# Shaping a nanobody against a LysM domain protein

The target is a LysM domain protein from Lactobacillales, and the sequence used here may be just one domain of it. The site combines helical residues with neighboring loops, offering tyrosine and tryptophan rings, charged side chains and exposed backbone.

Target sequence: MTPAATTQASTTTTATAATTSSSKEWIAQKESGGSYTATNGQLIGRYQLSASYLNGDYSAANQEKVADQYVTSRYGSWDAAKSFWLSNGWY

Starting nanobody (VHH): QVQLQESGGGLVQAGGSLRLSCAASGRTRSIGTVGWFRQAPGKEREFVTAIKWLDGSTNYADSVKGRFTISRDNAKNTAYLQMNSLKPEDTAVYYCAGSSSNSWDDESEYRYWGQGTQVTVSS

This is the structural model for those sequences.
């Protein structure tokens, strides 16, 4: 699959590049490797939010929902959150 | 890795108003709850109020309900404490604190603390 996936031809473009979750997935990979059970001190799960954000519900569905809410509230979009990360080394 | 800095303290006459700010810097996703505690001379530090960053829900100590209002601006990582109808018994050092837990008023759950700002209410 090297040719189609090689390089960046597959990155882009039209339909798949419109997937809005690419910045969200990028941050998830940076924060936890994608794991909903990762922990680092008080930071929990796929997006490494504290328990006080998750309000006692550690399910994958809630982690996804809360991460969207946090990022929208603070940065406006996941693209903005990724841009912040690239400038600062964290989100 | 989170730092909290209070500002806005000072001297005010009874019946007056004052607004405190708590600016958070660093990895603020580690604190989903911001609280205010206060300590008067010779007394234990006590809970005043707290707010959850995400949904804005609040909790107030009975002694300040109706007089104090906590709010936040998530984009600026800043919480505010509006104090109205101040009384001499509100005189204290006010501390901003950040918690990673779901607790509201349990001081031991607040991991991050500012250095405090003095509020003095003269009669």

Numbering runs sequentially along each chain, without an antibody scheme. Every structure and every verdict on binding here comes from computation, not from experiment.

At the start, the binder's CDR1 runs along target S50, S52 and Y53, with binder R29 reaching target E31. CDR2 rests against target Y53, V66 and Q69, while CDR3 meets target Q42, A51, S52 and N55. Each design is compared with the baseline, the best sequence up to that point.

## 1. What happens when serines in CDR1 and CDR3 are replaced?

S30E/S101G is predicted to be advantageous and becomes the baseline. Binder S30 only grazes target L43 and S50, whereas E30 packs against L43 and hydrogen-bonds to S50 through its backbone. Position 101 stays marginal to target S52. Elsewhere, binder K52 gains a hydrogen bond to target N55, and binder S100 loses one to target S52. Glutamate's longer carbon stem may help, but neither substitution is tested alone.

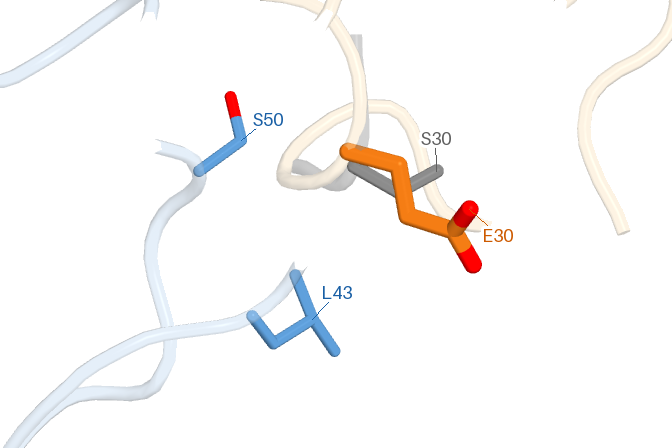
S30E beside target L43 and S50, with the old side chain in gray, the new one in orange and target residues in blue. Here and below, any dashes link polar atoms that lie close in one sampled model; the text counts only contacts that most of the models share.

## 2. How does methionine compare with arginine at position 29?

R29M is predicted to be severely damaging. Binder R29 forms a salt bridge with target E31, hydrogen-bonds to the backbone of Q48 and Y91, and packs against L43, Y70 and Y91. With methionine, no reliable pose emerges. It is long and flexible but lacks side-chain hydrogen-bond donors, which this pocket probably needs.

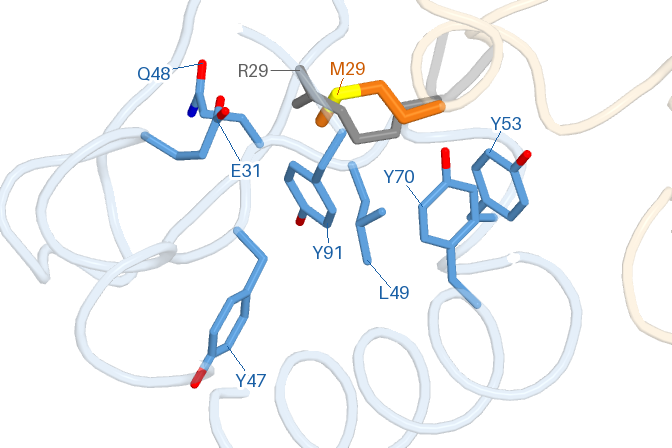
R29M with target E31, Q48, Y70 and Y91.

## 3. What does histidine do at position 54?

L54H is predicted to be damaging. The binder's CDR2 leucine lies against target Y53, Q69 and Y70, and the histidine variant cannot be placed with confidence. A flat, polar ring may suit this largely aromatic patch less well than a branched hydrocarbon.

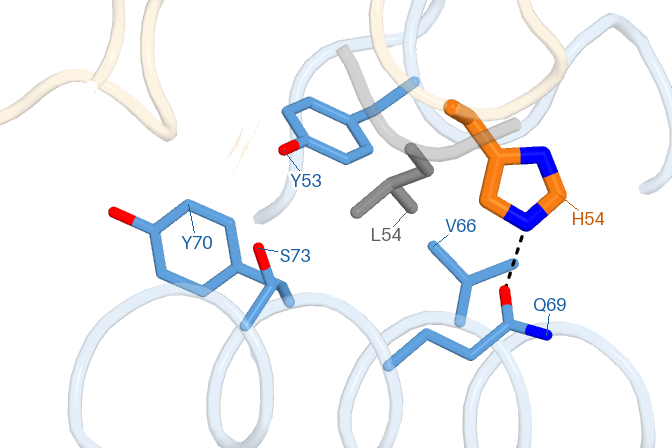
L54H near target Y53, Q69 and Y70.

## 4. And proline at the same position?

L54P is also predicted to be damaging. Proline still touches target Y53 but no longer reaches Q69 or Y70. In CDR1, binder T28 and I31 lose backbone hydrogen bonds to target Y53, and E30 loses its bond to S50. Leucine's reach may therefore help seat the neighboring loop too.

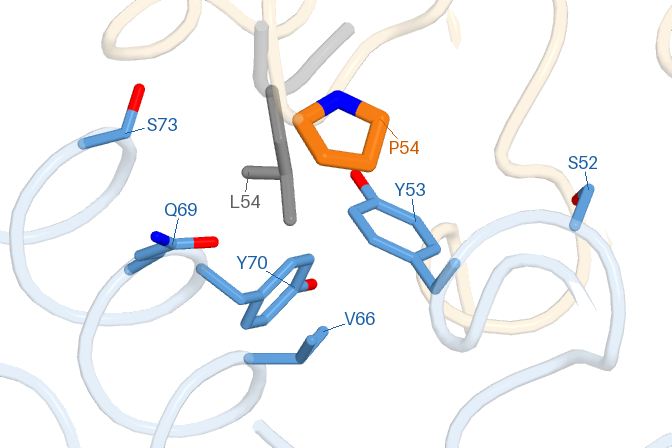
L54P beside target Y53, Q69 and Y70.

## 5. How does glutamine fare at position 29?

R29Q is predicted to be advantageous, and it carries forward. Glutamine replaces the salt bridge to target E31 with a hydrogen bond, keeps the bonds to the backbone of Q48, S50 and Y91, and adds the backbone of Y47. It packs against target L49 and Y91.

Meanwhile, binder R27 takes over the salt bridge with target E31 and packs on L43, and the backbone of binder G26 bonds to target W90. The smaller, neutral amide seems to satisfy the pocket while making room for another arginine to supply the charge.

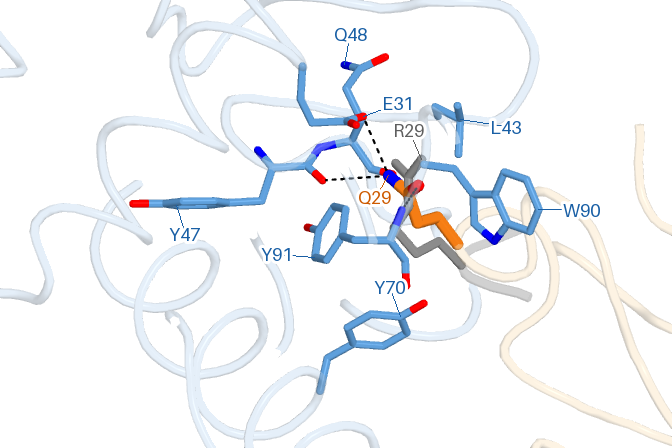
R29Q among target E31, Y47, Q48 and Y91.

## 6. What does isoleucine change at position 33?

T33I is predicted to be tolerated, with no clear change, so the baseline keeps threonine. Isoleucine turns a glancing contact with target S52 into packing, while binder S100 loses a backbone hydrogen bond to that same serine. The gain and loss may cancel.

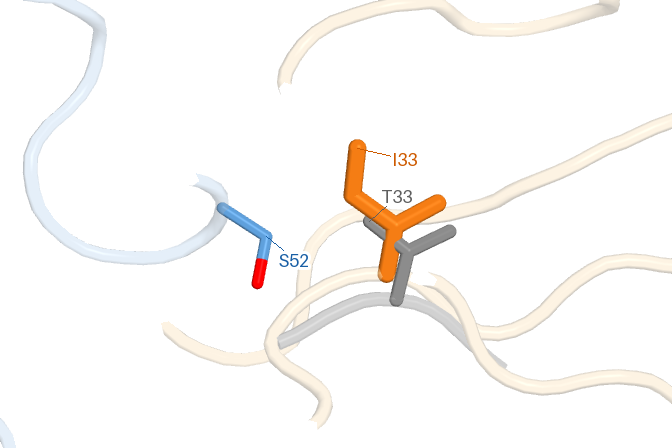
T33I next to target S52.

## 7. What is the effect of an aromatic ring at position 31?

I31Y is predicted to be damaging. The backbone hydrogen bond to target Y53 survives, and binder T28 gains packing on target R74. However, binder G26 lets go of target W90, and R27 loses E31 and L43. The bulky ring may shift CDR1 enough to dislodge the start of the loop.

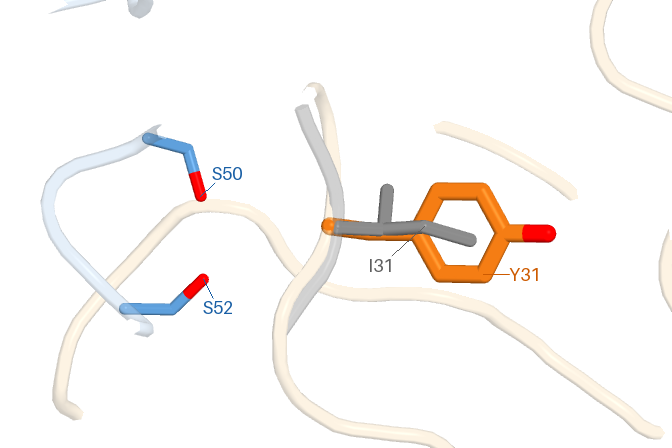
Position 31 in I31Y, with target S50 and S52.

## 8. What about proline at position 29?

Q29P is predicted to be highly damaging. Binder Q29 bonds to target E31 with its side chain and to S50 with its backbone, while the proline variant has no dependable pose. Proline lacks both the side-chain amide and a backbone NH, so it probably cannot sustain that network.

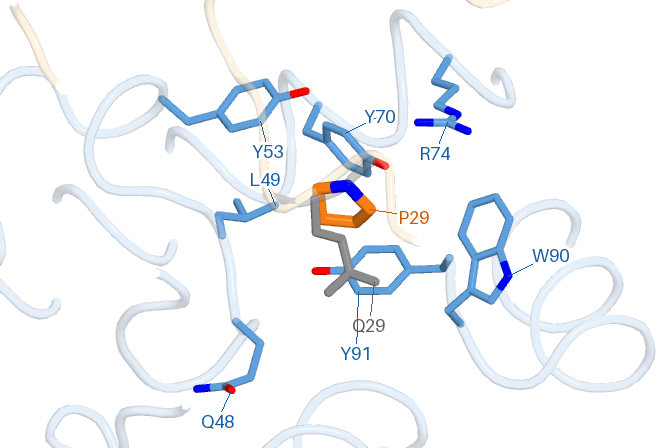
Q29P with target Q48, L49 and Y91.

## 9. How does a side chain at position 101 affect CDR3?

G101L is predicted to be strongly damaging, leaving the binding mode uncertain. Binder G101 only brushes target S52, so lost contacts hardly explain the result. Leucine may crowd the interface or restrict the loop's shape.

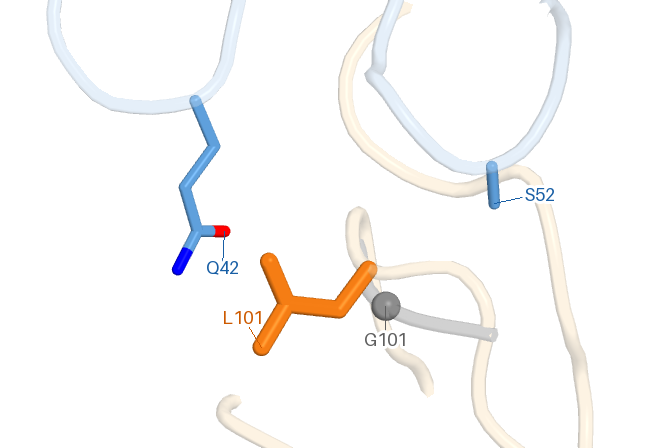
G101L near target Q42 and S52.

## 10. What follows from valine at position 26?

G26V is predicted to be very damaging. Valine packs against target W90 in place of glycine's backbone hydrogen bond. CDR3 gains bonds to the backbone of target A51 and G56, but binder R27 loses target E31 and L43, and framework N74 leaves target S73. Glycine's flexibility may be what lets R27 reach its partners.

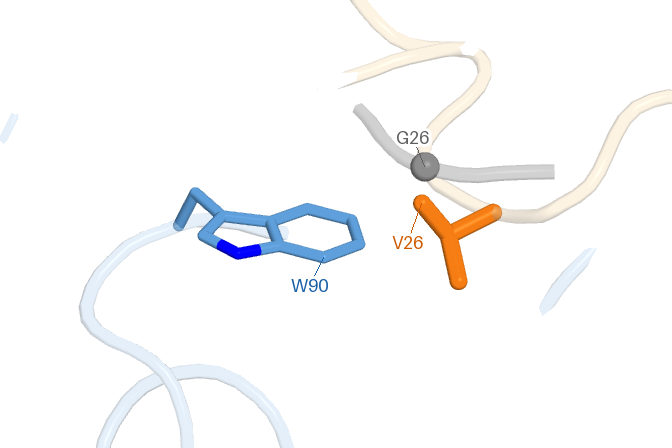
G26V at target W90, with the old binder laid onto the new pose.

## 11. How do histidine at 29 and serine at 111 perform together?

Q29H/R111S is predicted to be severely damaging and yields no trustworthy pose. It replaces both the glutamine at the center of CDR1's hydrogen bonds and the CDR3 arginine that packs on target Q42. A rigid histidine may fail to reach glutamine's partners, though this design cannot separate the two substitutions.

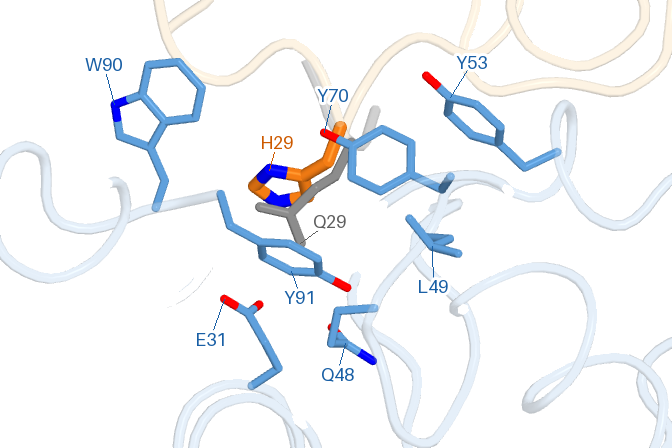
Q29H with target E31, Q48 and Y91.

## 12. What if arginine returns to 29 alongside two smaller residues?

Q29R/I31V/S100A is predicted to be highly damaging. Binder V31 and A100 keep their predecessors' contacts, and R29 restores its salt bridge with target E31. Yet binder R27 loses target E31 and L43, and G26 loses W90. This reverses the gains seen with R29Q and casts suspicion on arginine, although the other substitutions may contribute.

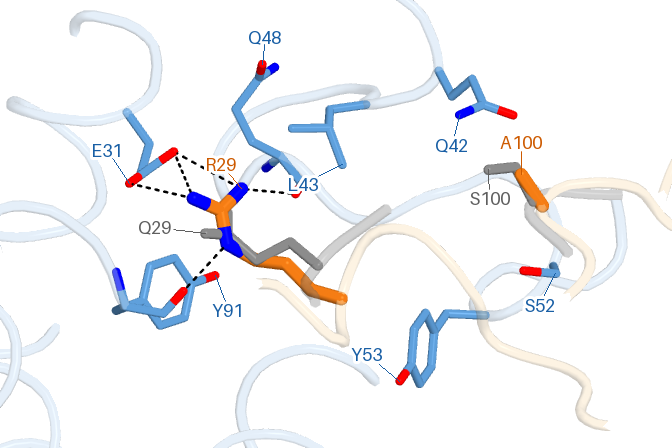
Q29R and S100A with target E31, Q42, S52 and Y91.

## 13. How does threonine compare with isoleucine at position 31?

I31T is predicted to be strongly damaging, and its pose is unresolved. Binder I31 bonds to target Y53 through its backbone, which threonine could also do, so the contacts leave this unexplained. Taken with I31Y, it suggests that isoleucine's size and nonpolar character help shape CDR1.

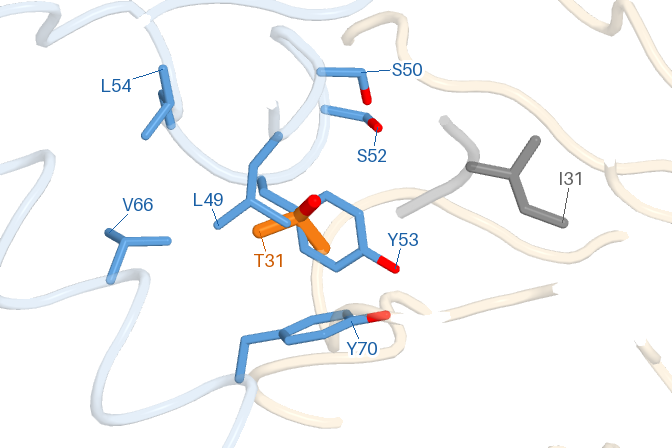
I31T near target S50, S52 and Y53, with the variant laid onto the earlier design's pose.

## 14. What does histidine do at position 32?

G32H is predicted to be very damaging. The backbone of binder G32 hydrogen-bonds to target S52, and with histidine no convincing complex forms. So close an approach probably leaves little room for a ring.

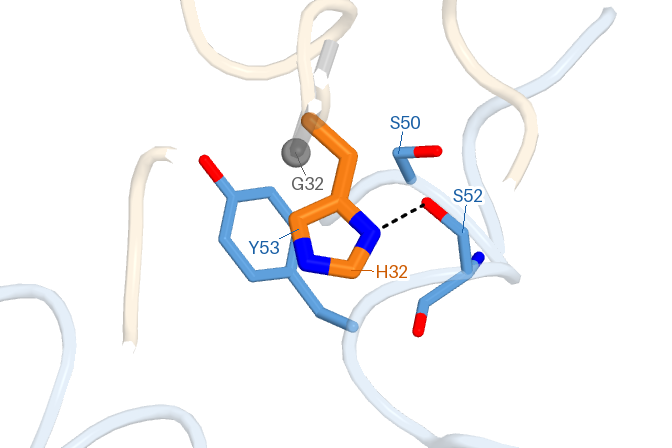
G32H beside target S50, S52 and Y53.

## 15. What comes of phenylalanine at position 28?

T28F is predicted to be advantageous and enters the baseline. The backbone bond to target Y53 remains, while threonine's hydrogen bond to target R74 gives way to packing. Aromatic rings pair well with arginine, which may explain the gain. Binder S100 also adds a backbone bond to target A51 and drops one to S52, and binder N74 loses its bond to target S73.

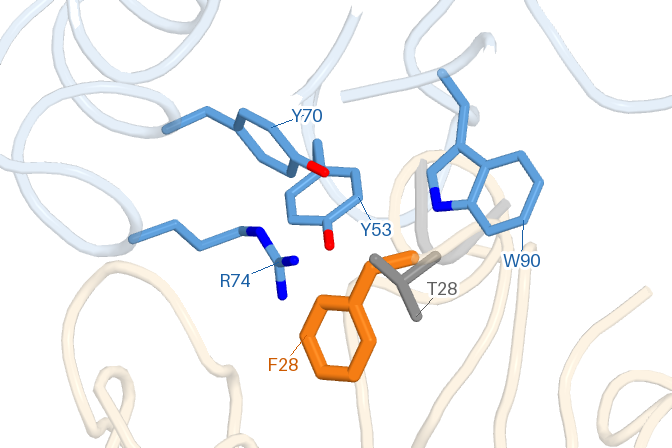
T28F with target Y53, Y70, R74 and W90.

## 16. How does a less polar CDR3 behave?

S100A/N102I/R111A is predicted to be advantageous, so all three substitutions are kept. Binder A100 retains its contacts with target Q42, A51 and S52 and adds a backbone hydrogen bond to S50. Where binder N102 merely skims the surface, I102 packs against target A51 and N55. Binder A111 gives up arginine's contact with target Q42, and binder L54 comes off target Y53. Closer nonpolar packing is a plausible cause, but no single substitution can take the credit.

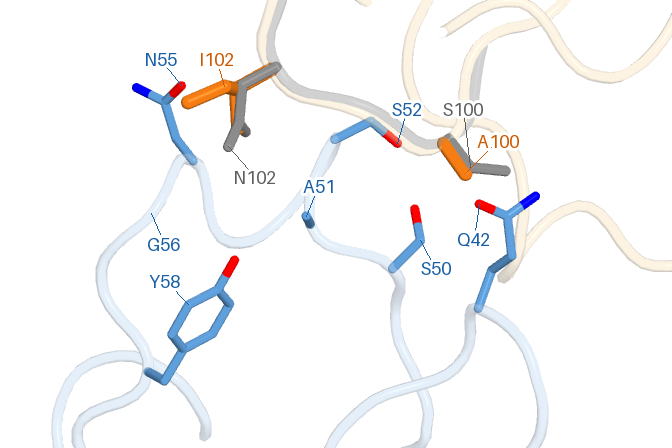
S100A and N102I with target Q42, S50, A51, S52 and N55.

## 17. What happens when position 28 reverts to threonine?

F28T is predicted to be damaging. Threonine recovers its hydrogen bond to target R74 and keeps the backbone bond to Y53, but the ring's packing is gone. The preference for phenylalanine thus holds with either version of CDR3.

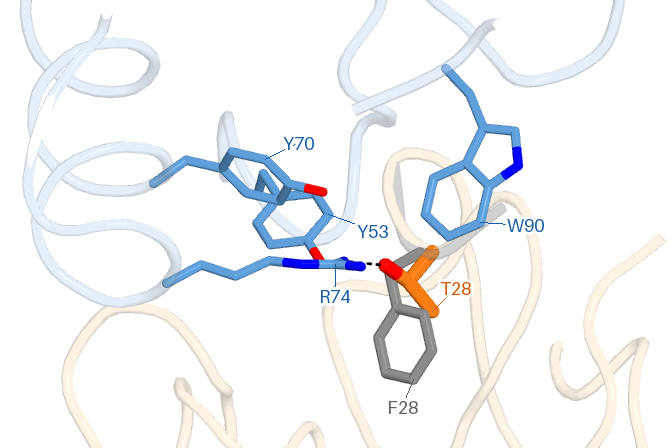
F28T with target Y53, Y70, R74 and W90.

## 18. How does leucine fare at position 52?

K52L is predicted to be severely damaging, with no settled pose. In this baseline, binder K52 only lightly touches target S52 and N55, so the contacts do not account for so large an effect. A branched, nonpolar side chain may fit poorly beside these polar residues.

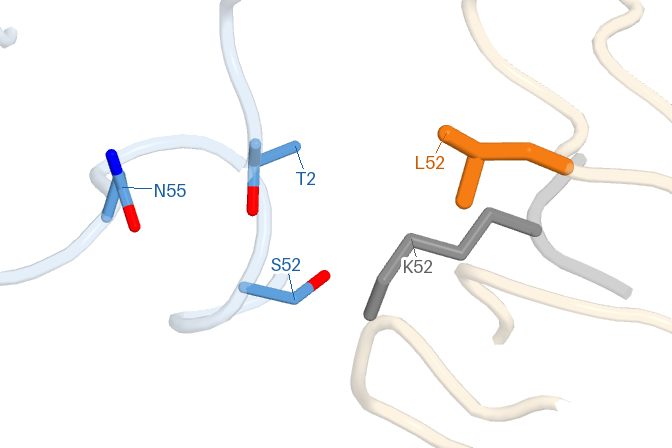
K52L with target S52 and N55.

## The best design

Design 16 is the best overall, carrying T28F/R29Q/S30E/S100A/S101G/N102I/R111A. It is predicted to bind far better than the starting nanobody, and its modelled interface is confident.

Final sequence: QVQLQESGGGLVQAGGSLRLSCAASGRFQEIGTVGWFRQAPGKEREFVTAIKWLDGSTNYADSVKGRFTISRDNAKNTAYLQMNSLKPEDTAVYYCAGSAGISWDDESEYAYWGQGTQVTVSS

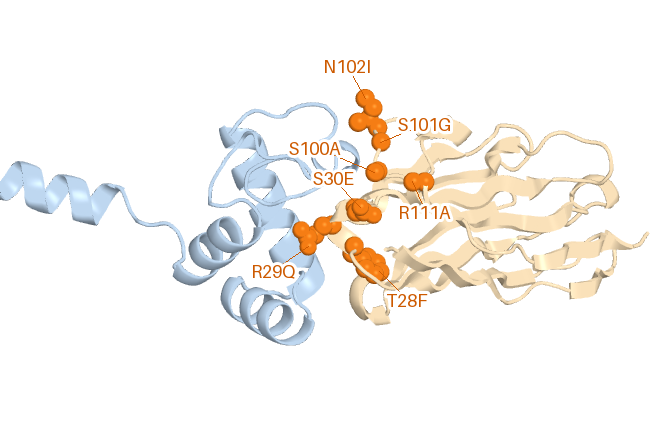
The final complex, with the target in pale blue, the binder in pale orange and side chains that differ from the start as orange spheres.

## What this target wants from a binder

The predictions favor an interface led by CDR1. At binder position 29 they prefer glutamine, whose neutral amide bonds to target E31 and nearby backbone, with binder R27 supplying the salt bridge. They favor an aromatic ring at 28 against target R74, isoleucine at 31, and glycine at 26 and 32. Binder E30, packed on target L43, belongs to the favored set but is never tested alone.

In CDR2, the models prefer leucine at 54 against target Q69 and Y70, and lysine over leucine at 52. In CDR3, they favor small residues at 100 and 101, where the loop runs close to target S50, A51 and S52, together with isoleucine at 102. Binder R111 appears dispensable in that combination.

The predictions argue against methionine or proline at 29, tyrosine or threonine at 31, histidine or proline at 54, and bulk at the binder's glycines 26, 32 and 101. Above all, they favor keeping CDR1's hydrogen bonds and salt bridge intact, since new packing that comes at the cost of R27's hold on target E31 does not pay off in these models.